An antibody Fv against a bacterial phosphocarrier protein kinase/phosphorylase

The target was a phosphocarrier protein kinase/phosphorylase from Enterobacteriaceae, associated with nitrogen regulation, and the sequence used may represent a single domain. The site was a mostly helical surface on which arginines lay among acidic residues, a histidine and small nonpolar side chains. All structures and effects on binding described here were computed with a predictive model, and none was measured.

Target sequence: MASIYDSLHPAMLRALSMIAQEAEKHGLDLRLCGEMAGDPMCVAILIGLGYRHLSMNGRSVARVKYLLRHIDFEDAQTLARRSLEAQMATEVRHQVAAFMERRGMGGLIRGGL

Starting heavy and light variable domains: VH: DVQLQESGPSLVKPSQTLSLTCSVTGDSVTNNLWSWIRKFPGNRLEYMGYVLNEDDSLYNPSLKSRISITRDTSKNQYYLDLNSVTTEDTATYYCANVGSDYWGQGTLVTVSA VL: DIVLTQSPATLSVTPGNSVSLSCRASQSIYNELHWYQQKSHESPRLLIKFVKTLVSGIPSRFSGSGSGTDFTLSINSVETEDFGMYFCQQGLSAVLTFGGGTKLEIK

Residues are numbered sequentially along each chain, without an antibody numbering scheme. Those labelled heavy or light belong to the antibody.

In the starting model, heavy Y50, L52, D56 and L58 of CDR-H2 gathered around target H94. Heavy L33 and V98 lay against target E101, and the CDR-H1 backbone hydrogen-bonded to target R110. The light chain covered target D75, T78, R81, R82, R102 and R103. This antibody was the first lead, and each design was made from and compared with the current lead.

1. Two light-chain mutations, Y to E at position 30 and L to F at position 92, were predicted to be very harmful. In CDR-L1, light Y30 had packed against target T78 and hydrogen-bonded to R81. The glutamate still touched T78, hydrogen-bonded to it and formed a salt bridge with R81. In CDR-L3, light F92 lay against target R82 as the leucine had, adding a backbone hydrogen bond. These apparently favorable contacts did not explain the result. Losing the broad tyrosine ring or accommodating the bulkier phenylalanine may have been costly, and neither mutation was kept.

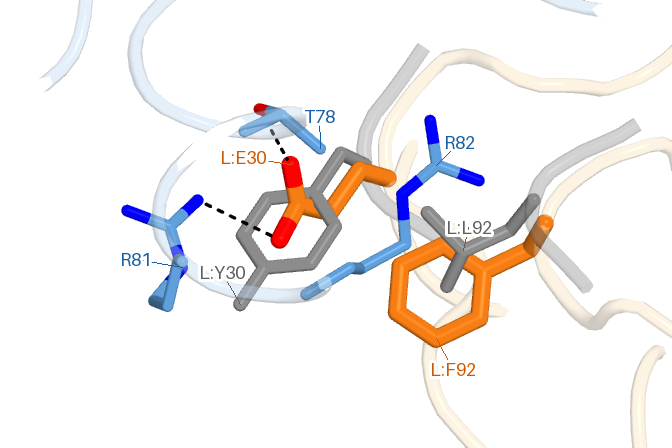
Light Y30E and L92F beside target T78, R81 and R82, with old side chains in gray, new ones in orange and target residues in blue. In every panel, a dashed line is a polar contact in that particular model; only those that persist from model to model count as bonds in the text.

2. Changing G to S at heavy position 99 and S to D at light position 93 was predicted to be helpful. Heavy position 99, in CDR-H3, stayed at the fringe, where the glycine had grazed target E101 and the serine grazed both E101 and R102. Light S93 had scarcely reached target R82, whereas the aspartate formed a salt bridge with it. Pairing a carboxylate with this arginine was the likelier source of the gain, although the mutations were made together. Both entered the current lead.

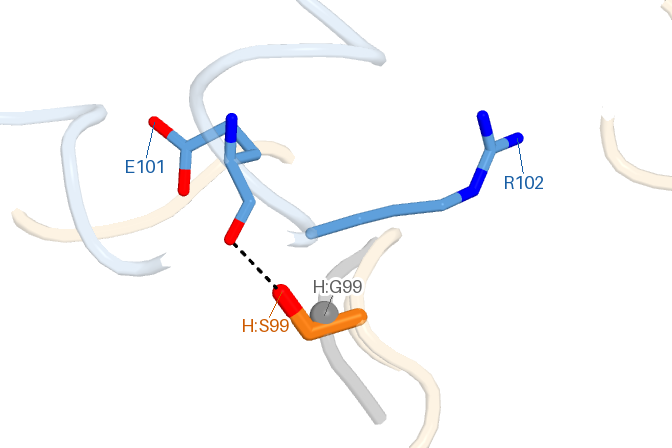
Heavy G99S near target E101 and R102.

3. The heavy-chain pair of L to F at position 33 and L to P at position 58 was predicted to be harmful. Heavy F33, in CDR-H1, retained the leucine's packing on target A97 and E101, reached A98 and made a backbone hydrogen bond to E101. Heavy P58 still touched target H94, but heavy Y50 lost its packing and hydrogen bond with that histidine's side chain. Either the larger ring or the rigid proline could have disturbed this neighboring contact, and the lead was unchanged.

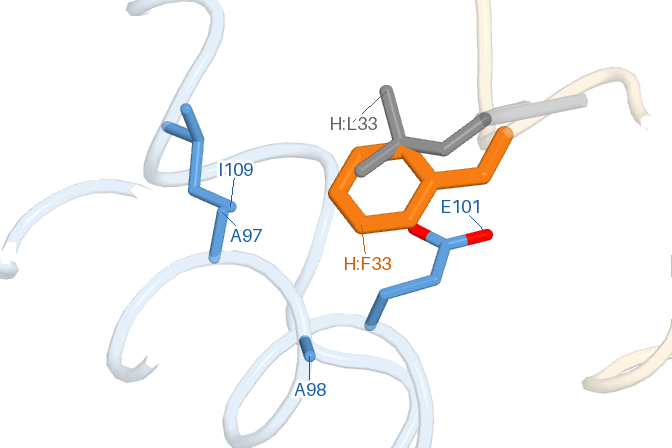
Heavy L33F with target A97, A98, E101 and I109.

4. Mutating S to R at heavy position 99 and F to L at light position 50 was predicted to be severely harmful. The model could not place this antibody reliably, so no new contacts could be read. In the current lead, light F50 of CDR-L2 packed against target R102 and R103, and an aromatic face suits the flat, charged ends of arginines better than leucine does. An arginine at heavy position 99 would also have brought positive charge near target R102. Both explanations remained conjecture, and the design was dropped.

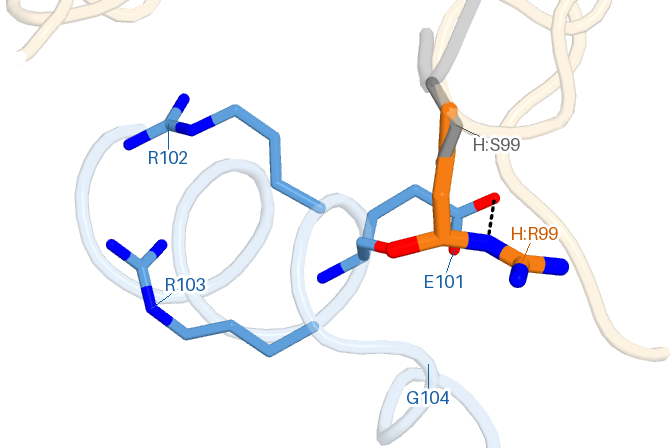
Heavy S99R and target E101, R102, R103 and G104.

5. A single mutation, L to I at heavy position 33, was predicted to be harmful. The isoleucine packed against target A97 and E101 just as the leucine had. Nearby, however, heavy Y50 lost its hydrogen bond to the side chain of target H94, and heavy L52 exchanged its packing on H94 for A97. Together with the third design, this suggested that the shape of residue 33 influenced how CDR-H2 sat on the histidine. Leucine was retained.

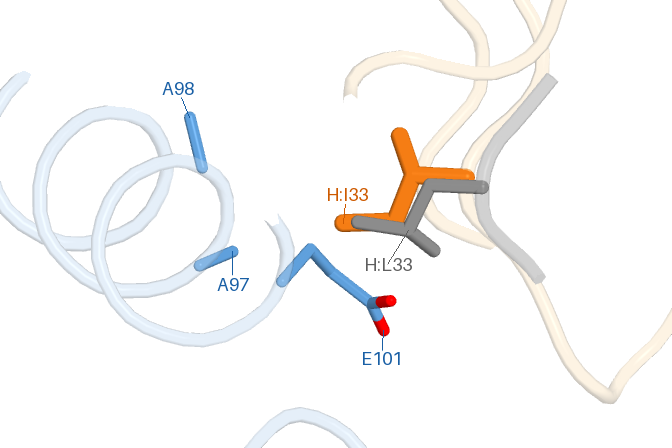
Heavy L33I against target A97, A98 and E101.

6. The combination of T to S at heavy position 30 and D to S at light position 93 was predicted to be harmful. Heavy position 30 lost its backbone hydrogen bond to target R110, and the returning light S93 made only marginal contact with target R82 in place of the salt bridge. Heavy Y50 also lost a hydrogen bond to target H94. The result agreed with a useful role for light D93 without isolating it, and the current lead stood.

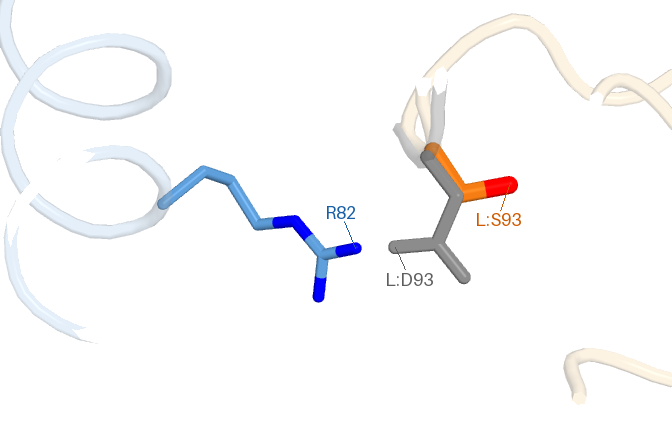
Light D93S facing target R82.

7. On its own, N to R at light position 31 was predicted to be helpful. The asparagine in CDR-L1 had hydrogen-bonded to target D75, and the arginine formed a salt bridge with it. This edge of the site was acidic, with target D72 and E74 nearby, so a long, positive side chain was a plausible match. The gain came even though light E32 now lay close to the like charge of target D75. Light R31 was carried forward.

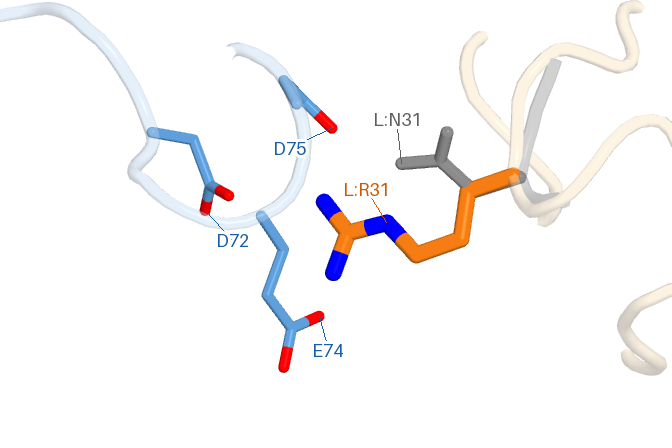
Light N31R near target D72, E74 and D75.

8. Together, L to Y at heavy position 52 and L to A at light position 96 were predicted to be helpful. Heavy L52 had packed on target R93 and H94, while the tyrosine covered H94 and A97, taking over the latter from heavy L33. Light A96 largely gave up the leucine's contact with target R102, and the backbones of light D93 and A94 gained hydrogen bonds to that arginine. The smaller side chain may have let CDR-L3 settle around it, while the tyrosine offered a broad face to the helix. Their contributions could not be separated, and both joined the current lead.

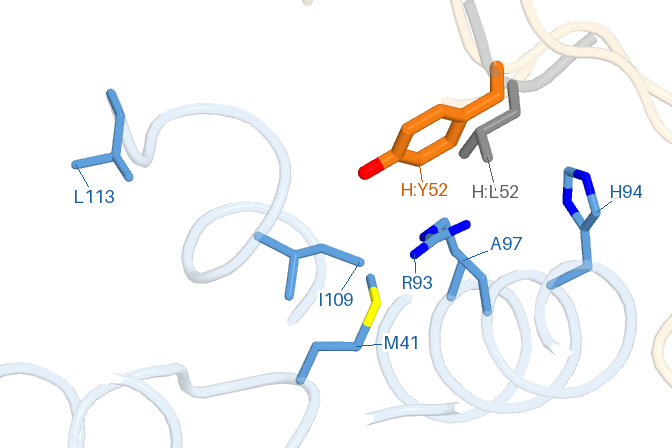
Heavy L52Y among target M41, R93, H94, A97, I109 and L113.

9. Replacing A with E at light position 94 was predicted to be harmful. The glutamate preserved the alanine's packing on target H94 and its backbone hydrogen bond to R102, and it also touched Q95. It formed no salt bridge, however, and heavy Y50 lost its hydrogen bond to the backbone of target H94. A larger, charged group was probably a poor fit so close to CDR-H2, and the alanine stayed.

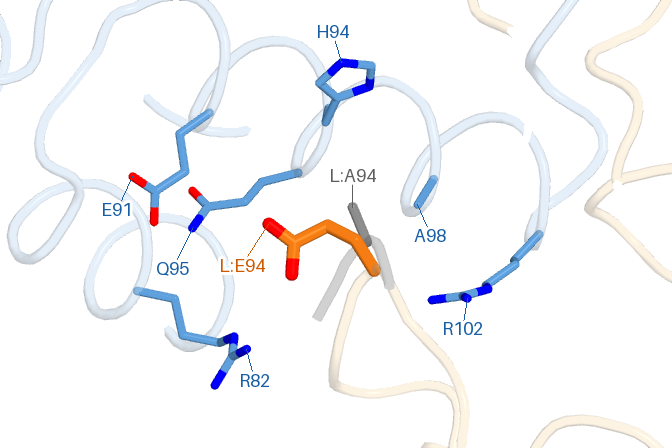
Light A94E with target R82, E91, H94, Q95, A98 and R102.

10. The mutation G to A at light position 91 was predicted to be harmless, with no clear benefit. The backbone hydrogen bond to target R102 survived, and the added methyl group packed against the same arginine. This CDR-L3 position seemed to act mainly through its backbone, with room for a small side chain. The current lead kept its glycine.

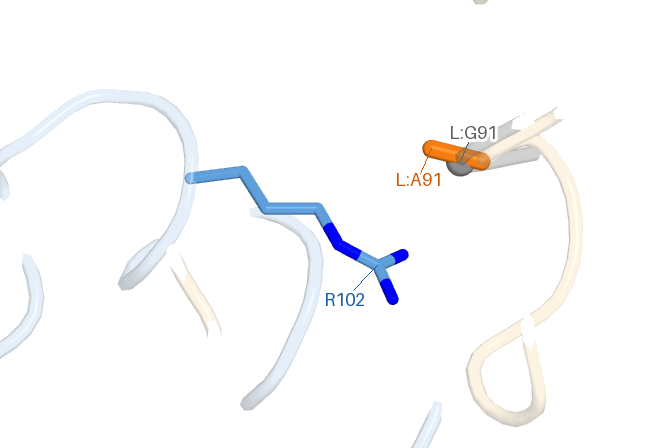
Light G91A next to target R102.

11. Two heavy-chain mutations, Y to H at position 50 and S to V at position 57, were predicted to be harmless. Heavy H50 still hydrogen-bonded to the side chain of target H94, but lacked the tyrosine's packing and its bond to the target backbone. Heavy position 57, previously only brushing H94, gained a backbone hydrogen bond to it, and heavy Y52 gained one to the backbone of target I109. Gains and losses may have balanced, and the design was not adopted.

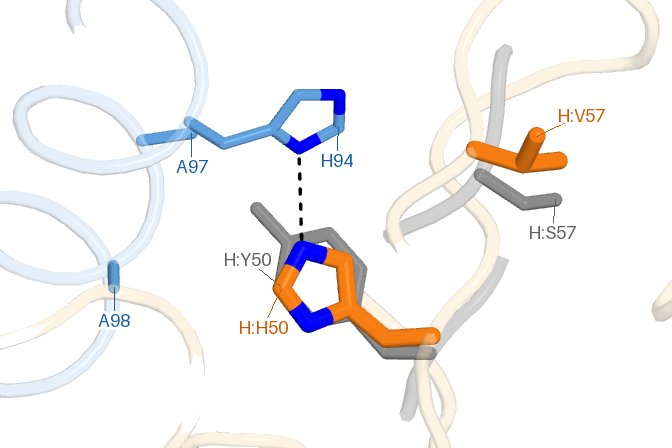
Heavy Y50H and S57V around target H94, A97 and A98.

12. Changing S to N at heavy position 99 and L to D at light position 92 was predicted to leave binding about the same. The asparagine packed against target E101 and R102, which the serine had only grazed. Light D92 replaced the leucine's packing on target R82 with a salt bridge and a backbone hydrogen bond, but light D93 lost its own bridge and hydrogen-bonded to target Q95. The charge pair had in effect moved to a neighbor, which may explain the lack of gain. Neither mutation was retained.

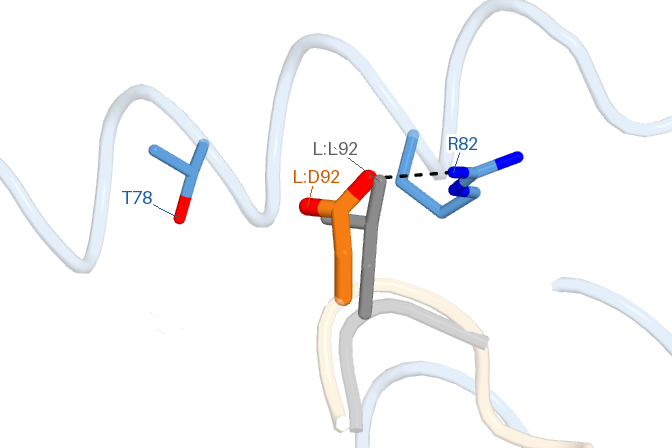
Light L92D beside target T78 and R82.

13. The pairing of L to S at heavy position 58 with A to G at light position 94 was predicted to be harmful. Heavy S58 remained against target H94 and added a hydrogen bond, while heavy Y50 lost its bond to that side chain. Light G94 gave up both the alanine's packing on target H94 and its backbone hydrogen bond to R102. Trimming these side chains may have loosened the enclosure of the histidine, with glycine also making the loop more flexible. The lead remained as before.

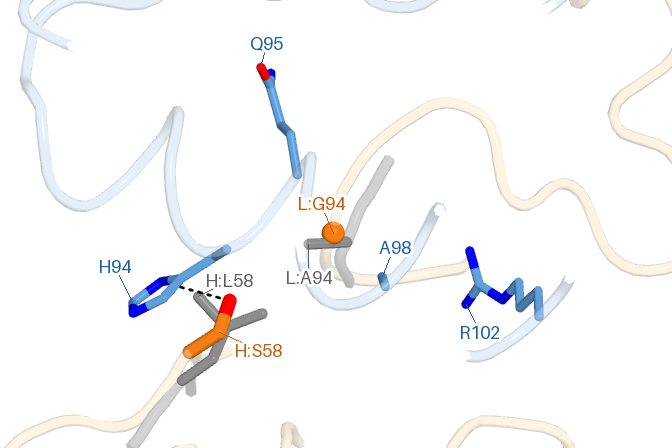
Light A94G and heavy L58S near target H94, Q95, A98 and R102.

14. Introducing glutamates, T to E at heavy position 30 and L to E at light position 92, was predicted to be harmless. In the current lead, heavy T30 only skimmed target R110, and the glutamate came no closer to pairing with it. Light E92 traded the leucine's packing on target R82 for a salt bridge, while light A94 lost its packing on target H94. With light D93 already present, another acid beside this arginine again seemed to offer little, and the design was set aside.

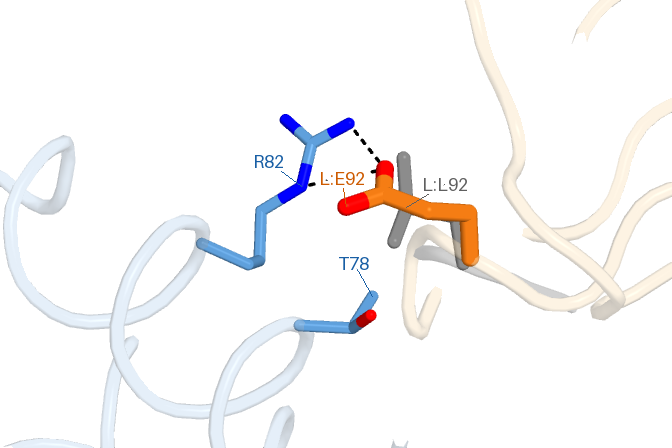
Light L92E with target T78 and R82.

15. Mutating S to T at heavy position 57 and D to I at light position 93 was predicted to be harmful. Heavy T57 gained a backbone hydrogen bond to target H94, and light I93 packed on target R82 but could not form the aspartate's salt bridge. The backbone hydrogen bonds from light positions 91, 93 and 94 to target R102 also disappeared, although light Q89 gained a bond to it. The isoleucine was the likelier cause, since these losses centered on its loop and a similarly branched valine had been tolerated at heavy position 57. Both mutations were discarded.

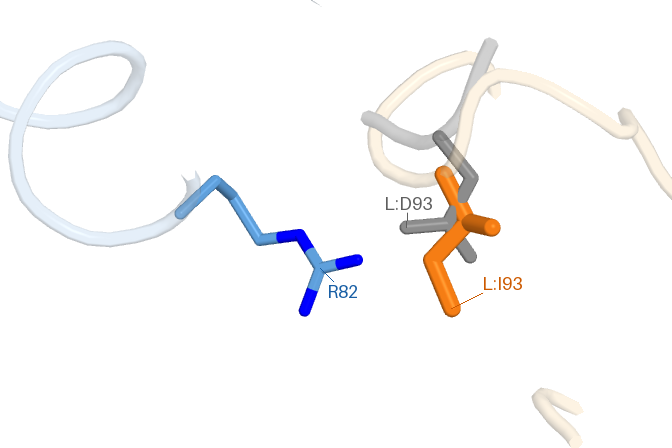
Light D93I against target R82.

The best antibody overall was the eighth design, which carried heavy L52Y and G99S with light N31R, S93D and L96A. Its interface was modelled with confidence, and its predicted binding was far better than that of the start.

Final sequences: VH: DVQLQESGPSLVKPSQTLSLTCSVTGDSVTNNLWSWIRKFPGNRLEYMGYVYNEDDSLYNPSLKSRISITRDTSKNQYYLDLNSVTTEDTATYYCANVSSDYWGQGTLVTVSA VL: DIVLTQSPATLSVTPGNSVSLSCRASQSIYRELHWYQQKSHESPRLLIKFVKTLVSGIPSRFSGSGSGTDFTLSINSVETEDFGMYFCQQGLDAVATFGGGTKLEIK

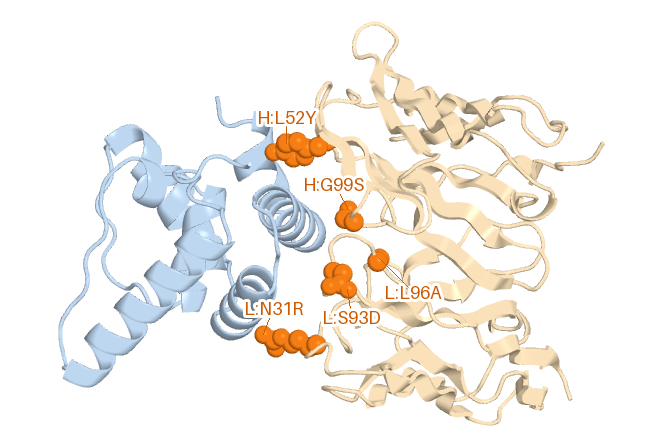
The final complex, with the target in pale blue, the antibody in pale orange and side chains that differ from the start as orange spheres.

For this target, the predictions favored matching charges at specific places: arginine at light position 31 for target D75, and aspartate at light position 93 for target R82. A further acid at light position 92 added no clear benefit. Target R102 was best served by the CDR-L3 backbone, with small residues at light positions 91, 94 and 96. The best design also kept aromatic rings at light position 50, against target R102 and R103, and at light position 30, against target T78 and R81, although neither was tested alone.

Around target H94, the predictions favored a hydrogen-bonding ring at heavy position 50, tyrosine at 52 and leucine at 58, with leucine at 33 against target E101. They argued against reshaping heavy L33, replacing light A94 with glutamate or glycine, and leaving target R82 without an acidic partner. Extra contacts alone did not reliably improve predicted binding, particularly when they came at the expense of the hold on target H94 or R102.